Target, a STAS domain-containing protein from Pseudomonadota: MTQNEGNLRVIRQTNQNIVIMEGMLDHEFARSLVPLAEKLTPPIIFDASRVSLITAAGSRVLLAFYQHFGVKPVLLNASPNILDVLKLTGTINYITLANDQPSLLGSTAK

Starting design, an antibody Fv: VH: QVQLQQSGAEVMKPGASVKISCKGTGYGFFNFPIEWVKQRPGHGLERIGEINMFFNETNYNEKFRGKATFTADKSSKTAYMQLSSLTSEDSAVYYCARRSSKTKGLGYWGQGTSVTVSS VL: DVLMTQTPLSLPVSLGDQASISCRSSQSLLTLFGKNNLEWYLQKPGQSPKLLIYKASNRASGVPDRFSGSGSGTDFTLKISRVEAEDLGVYYCFQSINLNQTFGGGTKLEIK

Here is the predicted structure of the unmutated complex.
Amino acid sequence: MTQNEGNLRVIRQTNQNIVIMEGMLDHEFARSLVPLAEKLTPPIIFDASRVSLITAAGSRVLLAFYQHFGVKPVLLNASPNILDVLKLTGTINYITLANDQPSLLGSTAK
Amino acid sequence: QVQLQQSGAEVMKPGASVKISCKGTGYGFFNFPIEWVKQRPGHGLERIGEINMFFNETNYNEKFRGKATFTADKSSKTAYMQLSSLTSEDSAVYYCARRSSKTKGLGYWGQGTSVTVSS
Amino acid sequence: DVLMTQTPLSLPVSLGDQASISCRSSQSLLTLFGKNNLEWYLQKPGQSPKLLIYKASNRASGVPDRFSGSGSGTDFTLKISRVEAEDLGVYYCFQSINLNQTFGGGTKLEIK
Repeated sequence: MTQNEGNLRVIRQTNQNIVIMEGMLDHEFARSLVPLAEKLTPPIIFDASRVSLITAAGSRVLLAFYQHFGVKPVLLNASPNILDVLKLTGTINYITLANDQPSLLGSTAK
Repeated sequence: QVQLQQSGAEVMKPGASVKISCKGTGYGFFNFPIEWVKQRPGHGLERIGEINMFFNETNYNEKFRGKATFTADKSSKTAYMQLSSLTSEDSAVYYCARRSSKTKGLGYWGQGTSVTVSS
Repeated sequence: DVLMTQTPLSLPVSLGDQASISCRSSQSLLTLFGKNNLEWYLQKPGQSPKLLIYKASNRASGVPDRFSGSGSGTDFTLKISRVEAEDLGVYYCFQSINLNQTFGGGTKLEIK
């Protein structure tokens, strides 16, 4: 029996962090994102290119990021099955979707 | 030091349109949405909506759909709100605001732009 | 939509009095992060609003400790332990739980 475990890696770019997620975004993995809330600044960016599945519980944590910051988190490279869960749960209304590389992100004011 | 500088007061006739600006300095202007707030004399604060300048994504309070239009200009680091088909009910002070990354509340406010609609 | 109800609408006080302002929401403002998405703002005459309290109970930078916020869920209170002249103005609560973020109706703190 193979366990699906979520993993994350933070890539720092000029005045922004991109959180690369991997595996299944279930309740436990999604809760692991919560400590990042105090370390991130807008734009809040999650890369879903390596996410195979998202649960309804996982999608609610993404909603909670919107509530925490008052700014929609960006979800990069979400697959069609992830989008279906976000639509079903209503979380999609609180997410900005994009498929472009991080170079589309703004630079610092300086 | 984050600053939001708004355009000056406007006196307008009914039926006209007006465009109010909000220039952001001291931060990565496109990293935070600009939010707009209305205050009529003797009334409280009403949030109009927001623009995310990075993705050109707008959200309006239902009351203001068709009344307010948000745009932005990247090169000048300026957000705009246009009010159309002005009536006396549009006479108000309009604020732009931005959230603070530390508090997540509206920590930065423009000085306000007075719009007066008179015949 | 989340309805925000502030009471009282007008609060006459003498300097040095304690003041208490209530804010109620039609829906819970408590998030999965264990925080309440409720803010308090003060607008003095002729000025822009200023953030006083965020996440229901945290004072913003530079806000005197005579201001305190409390409450959770749907019921919130702002207290001023000893009112000073600089505290006069209109206080607004504000919710940010959904896309249609809304202010309460305001409470005018004034000298009786």

The site has two sides. VL faces a helical surface that includes Val34, Ala37 and Ala64 through His68. VH reaches Phe69, the loop from Gly70 to Lys72, the strand residues Val74 and Thr96, and the stretch around Leu104. Binder residues carry a VH or VL label and are numbered sequentially along each chain, not by an antibody scheme. Unlabelled residues belong to the target.

All structures and outcomes here are computer predictions, not measurements. Each variant is built on and compared with the reference, the best design up to that point.

## Variant 1: VH 59 and VL 33

VH asparagine 59 goes to arginine, and VL phenylalanine 33 to alanine. The asparagine, in CDR-H2, only grazes Lys72. The phenylalanine, in CDR-L1, lies against Val34, Ala37, Ala64, Phe65 and His68.

The variant scores far below the starting design, which remains the reference. The model cannot place it on the target with confidence. Removing a large ring from a mostly nonpolar patch is a plausible cause, but an arginine near Lys72 could also be repelled, and the two effects cannot be separated.

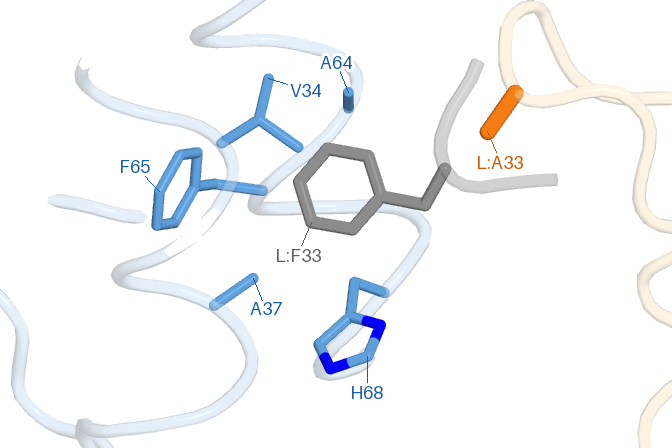
VL phenylalanine 33 to alanine beside Val34, Ala37, Ala64, Phe65 and His68, with the old side chain gray, the new one orange and target residues blue. Here and below, any dashes link polar atoms that lie close in one sampled model; some don't hold up in repeat predictions, and the text doesn't count them.

## Variant 2: VH 54

VH phenylalanine 54 goes to arginine. This CDR-H2 ring rests on Leu104, Leu105 and Gly106.

The modelled interaction gets stronger, and the mutation is carried forward. VH Arg54 makes hydrogen bonds to Gln16 and the backbone of Asn15. A long side chain tipped with hydrogen-bond donors can reach polar partners that a phenyl ring cannot use, and these bonds seem to be worth more than the lost packing.

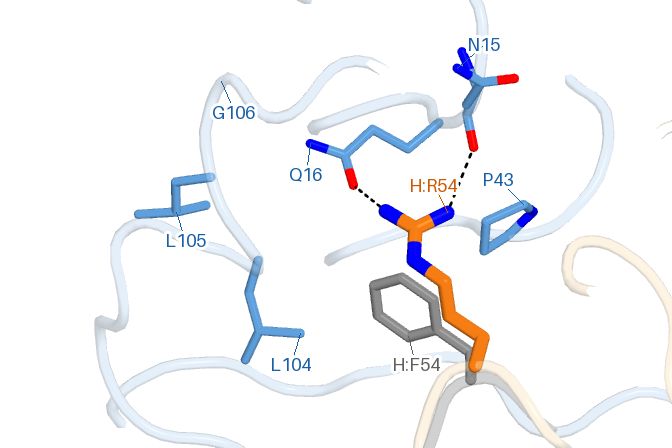
VH phenylalanine 54 to arginine, with Asn15, Gln16, Pro43 and Leu104 through Gly106.

## Variant 3: VL 97 and VL 101

In CDR-L3, VL isoleucine 97 goes to tyrosine and VL glutamine 101 to lysine. The isoleucine touches Gln67 and bonds to it through its own backbone, while the glutamine hydrogen-bonds to Tyr66.

By the model, this variant is more likely to bind, so both mutations join the reference. VL Tyr97 packs and hydrogen-bonds with Gln67, and VL Lys101 lies against Gly70, bonding to its backbone. His68 gains a contact with VL Lys35 and a backbone hydrogen bond with VL Asn37, while VH gives up contacts along Gly70 to Lys72. A closer VL fit around the end of the helix may explain the gain, though neither mutation can be credited alone.

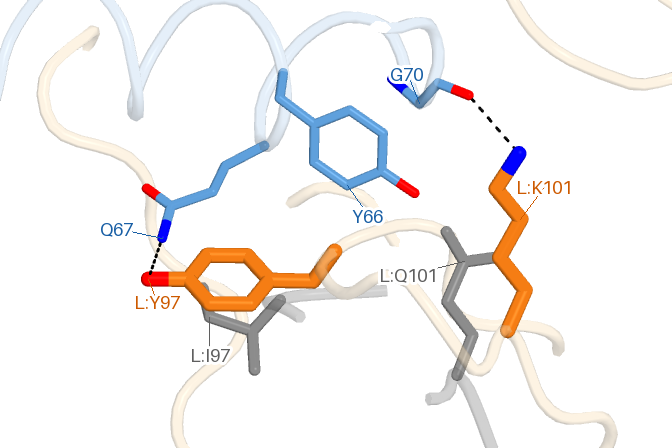
VL isoleucine 97 to tyrosine and VL glutamine 101 to lysine, with Tyr66, Gln67 and Gly70.

## Variant 4: VH 99 and VL 32

VH arginine 99 goes to glycine, and VL leucine 32 to phenylalanine. The arginine, in CDR-H3, brushes Phe69, Gly70 and Val71. The leucine, in CDR-L1, sits on Val61 and Ala64.

The pair scores below the reference and is dropped. VH Gly99 has no lasting contact, and the binder shifts, with VL Phe32 spreading over His27, Ala30, Arg31, Val34, Ala57, Arg60 and Val61. VL Lys35 and VL Asn37 lose their contacts with His68. The broader contact of the ring apparently does not make up for the disturbed fit, although the glycine may share the blame.

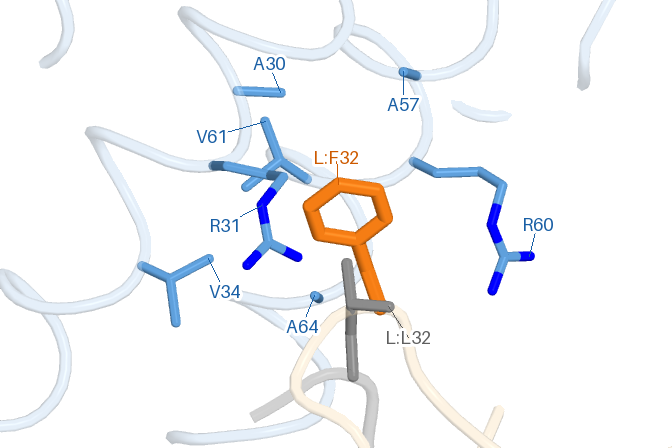
VL leucine 32 to phenylalanine, with Ala30, Arg31, Val34, Ala57, Arg60, Val61 and Ala64.

## Variant 5: VH 55

VH phenylalanine 55 goes to tyrosine. This CDR-H2 residue packs against Val74, Thr96 and Leu105.

The added hydroxyl weakens the modelled interaction, and the phenylalanine stays. VH Tyr55 keeps Val74 and Thr96 but loses Leu105. VH picks up contacts with Pro42, Pro43 and Val71, while VL loses some with Gln67 and His68. The hydroxyl shows no hydrogen bond, so it may fit poorly on this largely nonpolar spot and nudge the whole Fv.

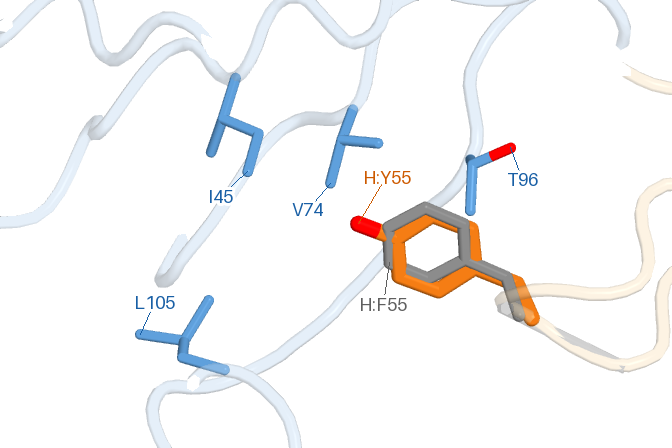
VH phenylalanine 55 to tyrosine, with Ile45, Val74, Thr96 and Leu105.

## Variant 6: VH 57 and VL 32

VH glutamate 57 goes to aspartate, and VL leucine 32 to phenylalanine. The glutamate, in CDR-H2, touches and hydrogen-bonds to Thr96, and the leucine contacts Val61 and Ala64.

The model rates this variant less likely to bind, leaving the reference unchanged. VH Asp57 holds on to Thr96 and adds a salt bridge to Lys72, but VH Arg54 loses its bond to Asn15. VL Phe32 now touches only Ala64. A new salt bridge evidently does not guarantee a better design. Both variants with VL Phe32 fall short, which casts suspicion on the ring without isolating it.

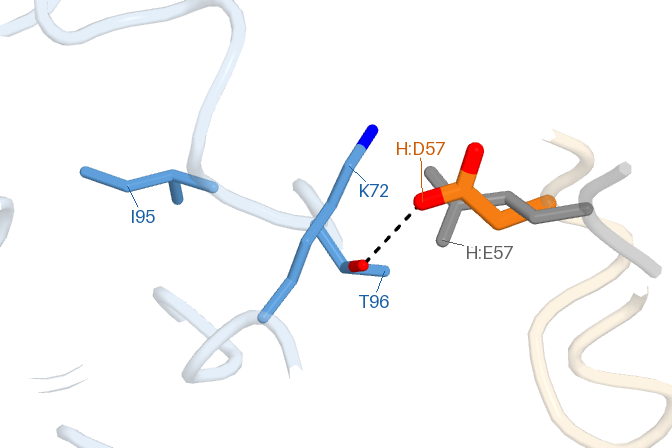
VH glutamate 57 to aspartate, with Lys72, Ile95 and Thr96.

## Variant 7: VH 30 and VL 33

VH phenylalanine 30 goes to tyrosine, and VL phenylalanine 33 to isoleucine. The first, in CDR-H1, has no persistent target contact. The second covers Val34, Ala37, Ala64, Phe65 and His68.

Predicted binding is weaker, and neither mutation is kept. VH Tyr30 also stays clear of the target. VL Ile33 retains most of the patch but misses Phe65, and neighbouring VL Leu32 comes off Ala64. The likelier cause is that a branched side chain fills this space less well than a flat ring, though an indirect effect from VH Tyr30 is possible.

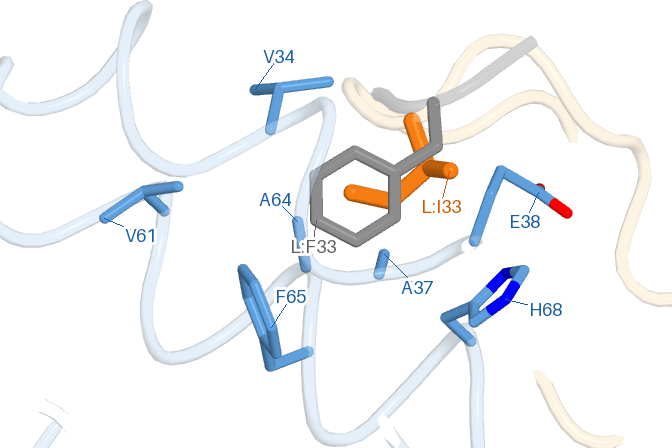
VL phenylalanine 33 to isoleucine, with Val34, Ala37, Glu38, Val61, Ala64, Phe65 and His68.

## Variant 8: VH 30 and VL 99

VH phenylalanine 30 goes to methionine, and VL leucine 99 to threonine. The phenylalanine makes no regular contact, whereas the leucine, in CDR-L3, nestles against Tyr66, Asn93 and Tyr94.

The modelled interaction becomes much weaker, so the reference stands. VL Thr99 still meets both tyrosines but no longer reaches Asn93, and other VL contacts with Gln67 and His68 disappear. Threonine is shorter and more polar than leucine and probably packs less well against the aromatic rings. VH Met30 stays off the target, but it could alter the shape of its loop.

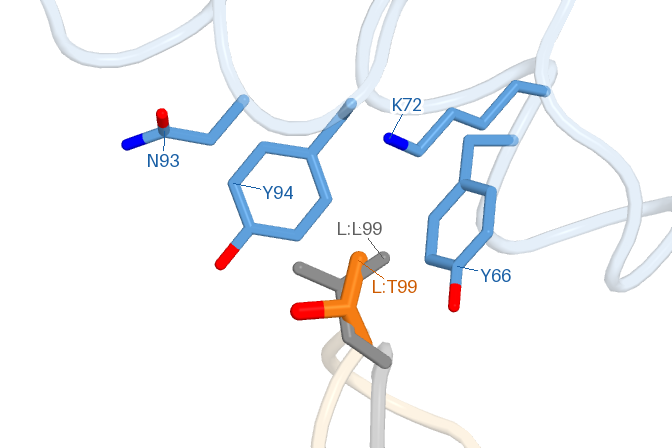
VL leucine 99 to threonine, with Tyr66, Lys72, Asn93 and Tyr94.

## Variant 9: VH 57

VH glutamate 57 goes to valine. The glutamate rests on Thr96 and hydrogen-bonds to it.

This variant scores below the reference and is set aside. VH Val57 hardly reaches Thr96, and its side chain cannot form a hydrogen bond. The position appears to need a polar group, with an acid well suited to the nearby Lys72.

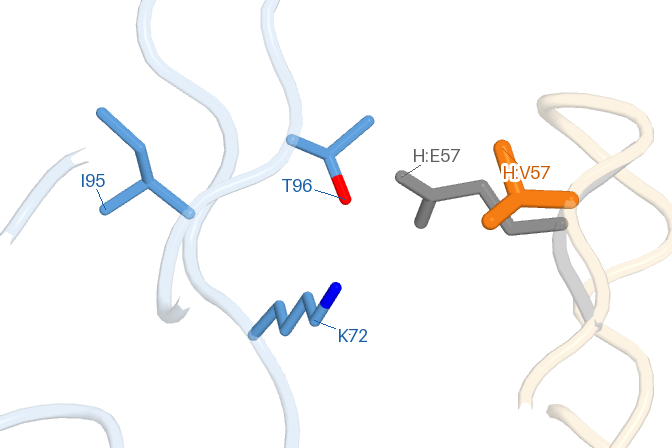
VH glutamate 57 to valine, with Lys72, Ile95 and Thr96.

## Variant 10: VL 33 and VL 97

VL phenylalanine 33 goes to histidine, and VL tyrosine 97 to tryptophan. The phenylalanine occupies the patch around Ala64 and Phe65, and the tyrosine packs and hydrogen-bonds with Gln67.

By the model, the variant is far less likely to bind, and it is discarded. No reliable pose emerges, so there are no contacts to interpret. Histidine may be too polar for the patch, tryptophan may be too bulky beside Gln67, or both.

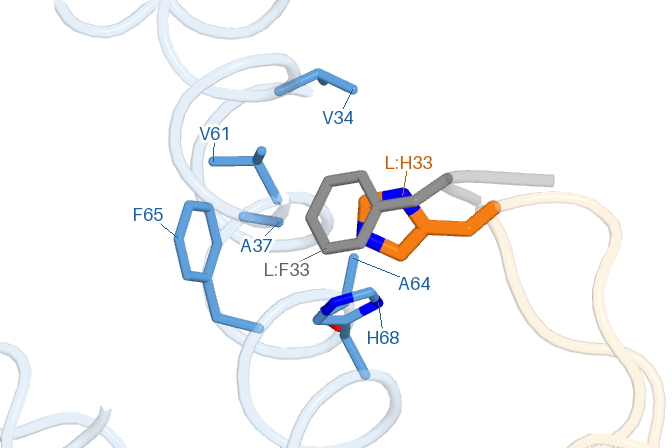
VL phenylalanine 33 to histidine, with Val34, Ala37, Val61, Ala64, Phe65 and His68.

## Variant 11: VL 33 and VL 55

VL phenylalanine 33 goes to tryptophan, and VL lysine 55 to glycine. The ring touches Val34, Ala37, Ala64, Phe65 and His68. The lysine, in CDR-L2, hydrogen-bonds to the His68 backbone.

The result scores far below the reference, and both original residues stay. VL Trp33 loses Ala37, VL Gly55 makes no sustained contact, and the bond from VH Arg54 to Asn15 goes too. An oversized ring and a missing backbone bond could each contribute.

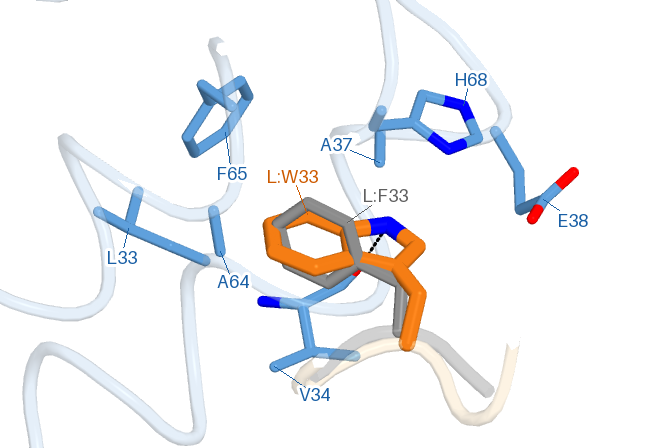
VL phenylalanine 33 to tryptophan, with Leu33, Val34, Ala37, Glu38, Ala64, Phe65 and His68.

## Variant 12: VL 96

VL serine 96 goes to phenylalanine. This small CDR-L3 residue only skims Tyr66, Gln67 and Gly70.

The modelled interaction gets weaker, and the serine is retained. VL Phe96 packs against Phe69 and Gly70, but VL Lys35 and VL Asn37 lose hold of His68. The added bulk probably pushes CDR-L1 away from the helix.

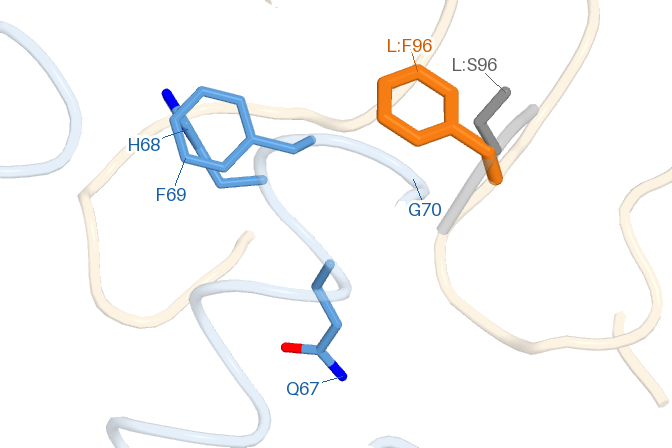
VL serine 96 to phenylalanine, with Gln67, His68, Phe69 and Gly70.

## Variant 13: VH 99

VH arginine 99 goes to leucine. The arginine makes only light contact with Phe69, Gly70 and Val71.

The model finds this variant less likely to bind, and it is not adopted. VH Leu99 packs against Gly70, so the contacts do not explain the drop. Since the glycine variant also falls short, the arginine may contribute through its charge or by supporting CDR-H3.

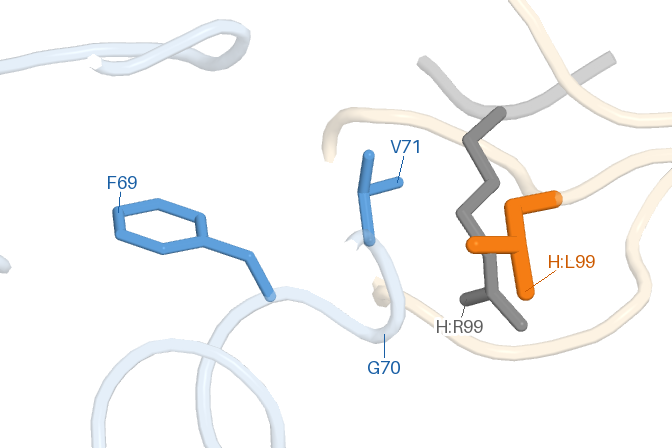
VH arginine 99 to leucine, with Phe69, Gly70 and Val71.

## Variant 14: VL 35 and VL 98

VL lysine 35 goes to threonine, and VL asparagine 98 to threonine. The lysine, in CDR-L1, leans on His68. The asparagine, in CDR-L3, bonds to Tyr66 through its own backbone.

This variant scores above the reference and replaces it. VL Thr35 keeps the packing and adds a hydrogen bond to His68, VL Thr98 preserves the backbone bond, and VH Phe55 gains contact with Leu104. A short hydroxyl side chain beside the histidine is a plausible source of the gain, but the mutations are not tested apart.

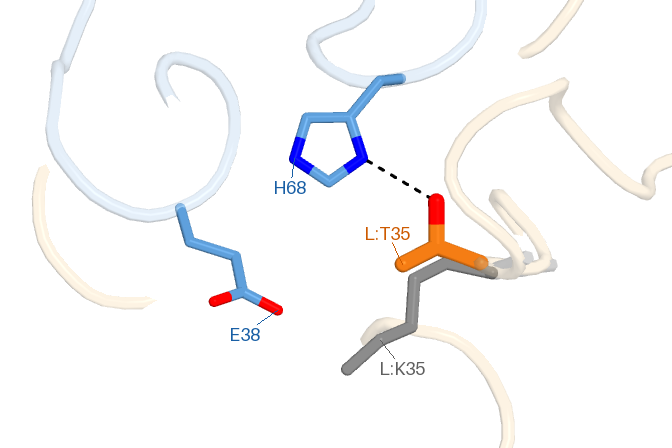
VL lysine 35 to threonine, with Glu38 and His68.

## What the target wants

The best design overall is variant 14: VH: QVQLQQSGAEVMKPGASVKISCKGTGYGFFNFPIEWVKQRPGHGLERIGEINMRFNETNYNEKFRGKATFTADKSSKTAYMQLSSLTSEDSAVYYCARRSSKTKGLGYWGQGTSVTVSS VL: DVLMTQTPLSLPVSLGDQASISCRSSQSLLTLFGTNNLEWYLQKPGQSPKLLIYKASNRASGVPDRFSGSGSGTDFTLKISRVEAEDLGVYYCFQSYTLNKTFGGGTKLEIK

It carries VH Arg54 with VL Thr35, VL Tyr97, VL Thr98 and VL Lys101. It scores far above the starting design, and its predicted interface is confident.

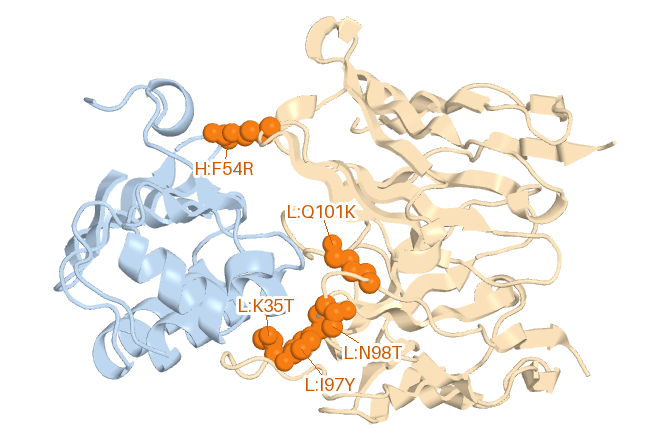
The final complex, with the target pale blue, the binder pale orange and side chains that differ from the start as orange spheres.

The predictions favor nonpolar side chains of the right size at the packing sites: VL Phe33 on the patch around Ala64 and Phe65, VL Leu32 beside it, VL Leu99 against Tyr66 and Tyr94, and VH Phe55 on Val74 and Thr96. Every variant replacing VL Phe33 does worse, though always alongside another mutation.

They also favor hydrogen-bonding groups around Gln67, His68 and Gly70, supplied by VL Thr35, VL Asn37, VL Lys55, VL Tyr97 and VL Lys101. On the other side, they favor a long donor at VH 54 for Asn15 and Gln16, and glutamate at VH 57 for Thr96 and Lys72.

They argue against a bulky ring at VL 96, a hydroxyl at VH 55, valine at VH 57 and leucine in place of VH Arg99. Above all, they suggest avoiding new contacts that come at the cost of the VL hold on Gln67 and His68.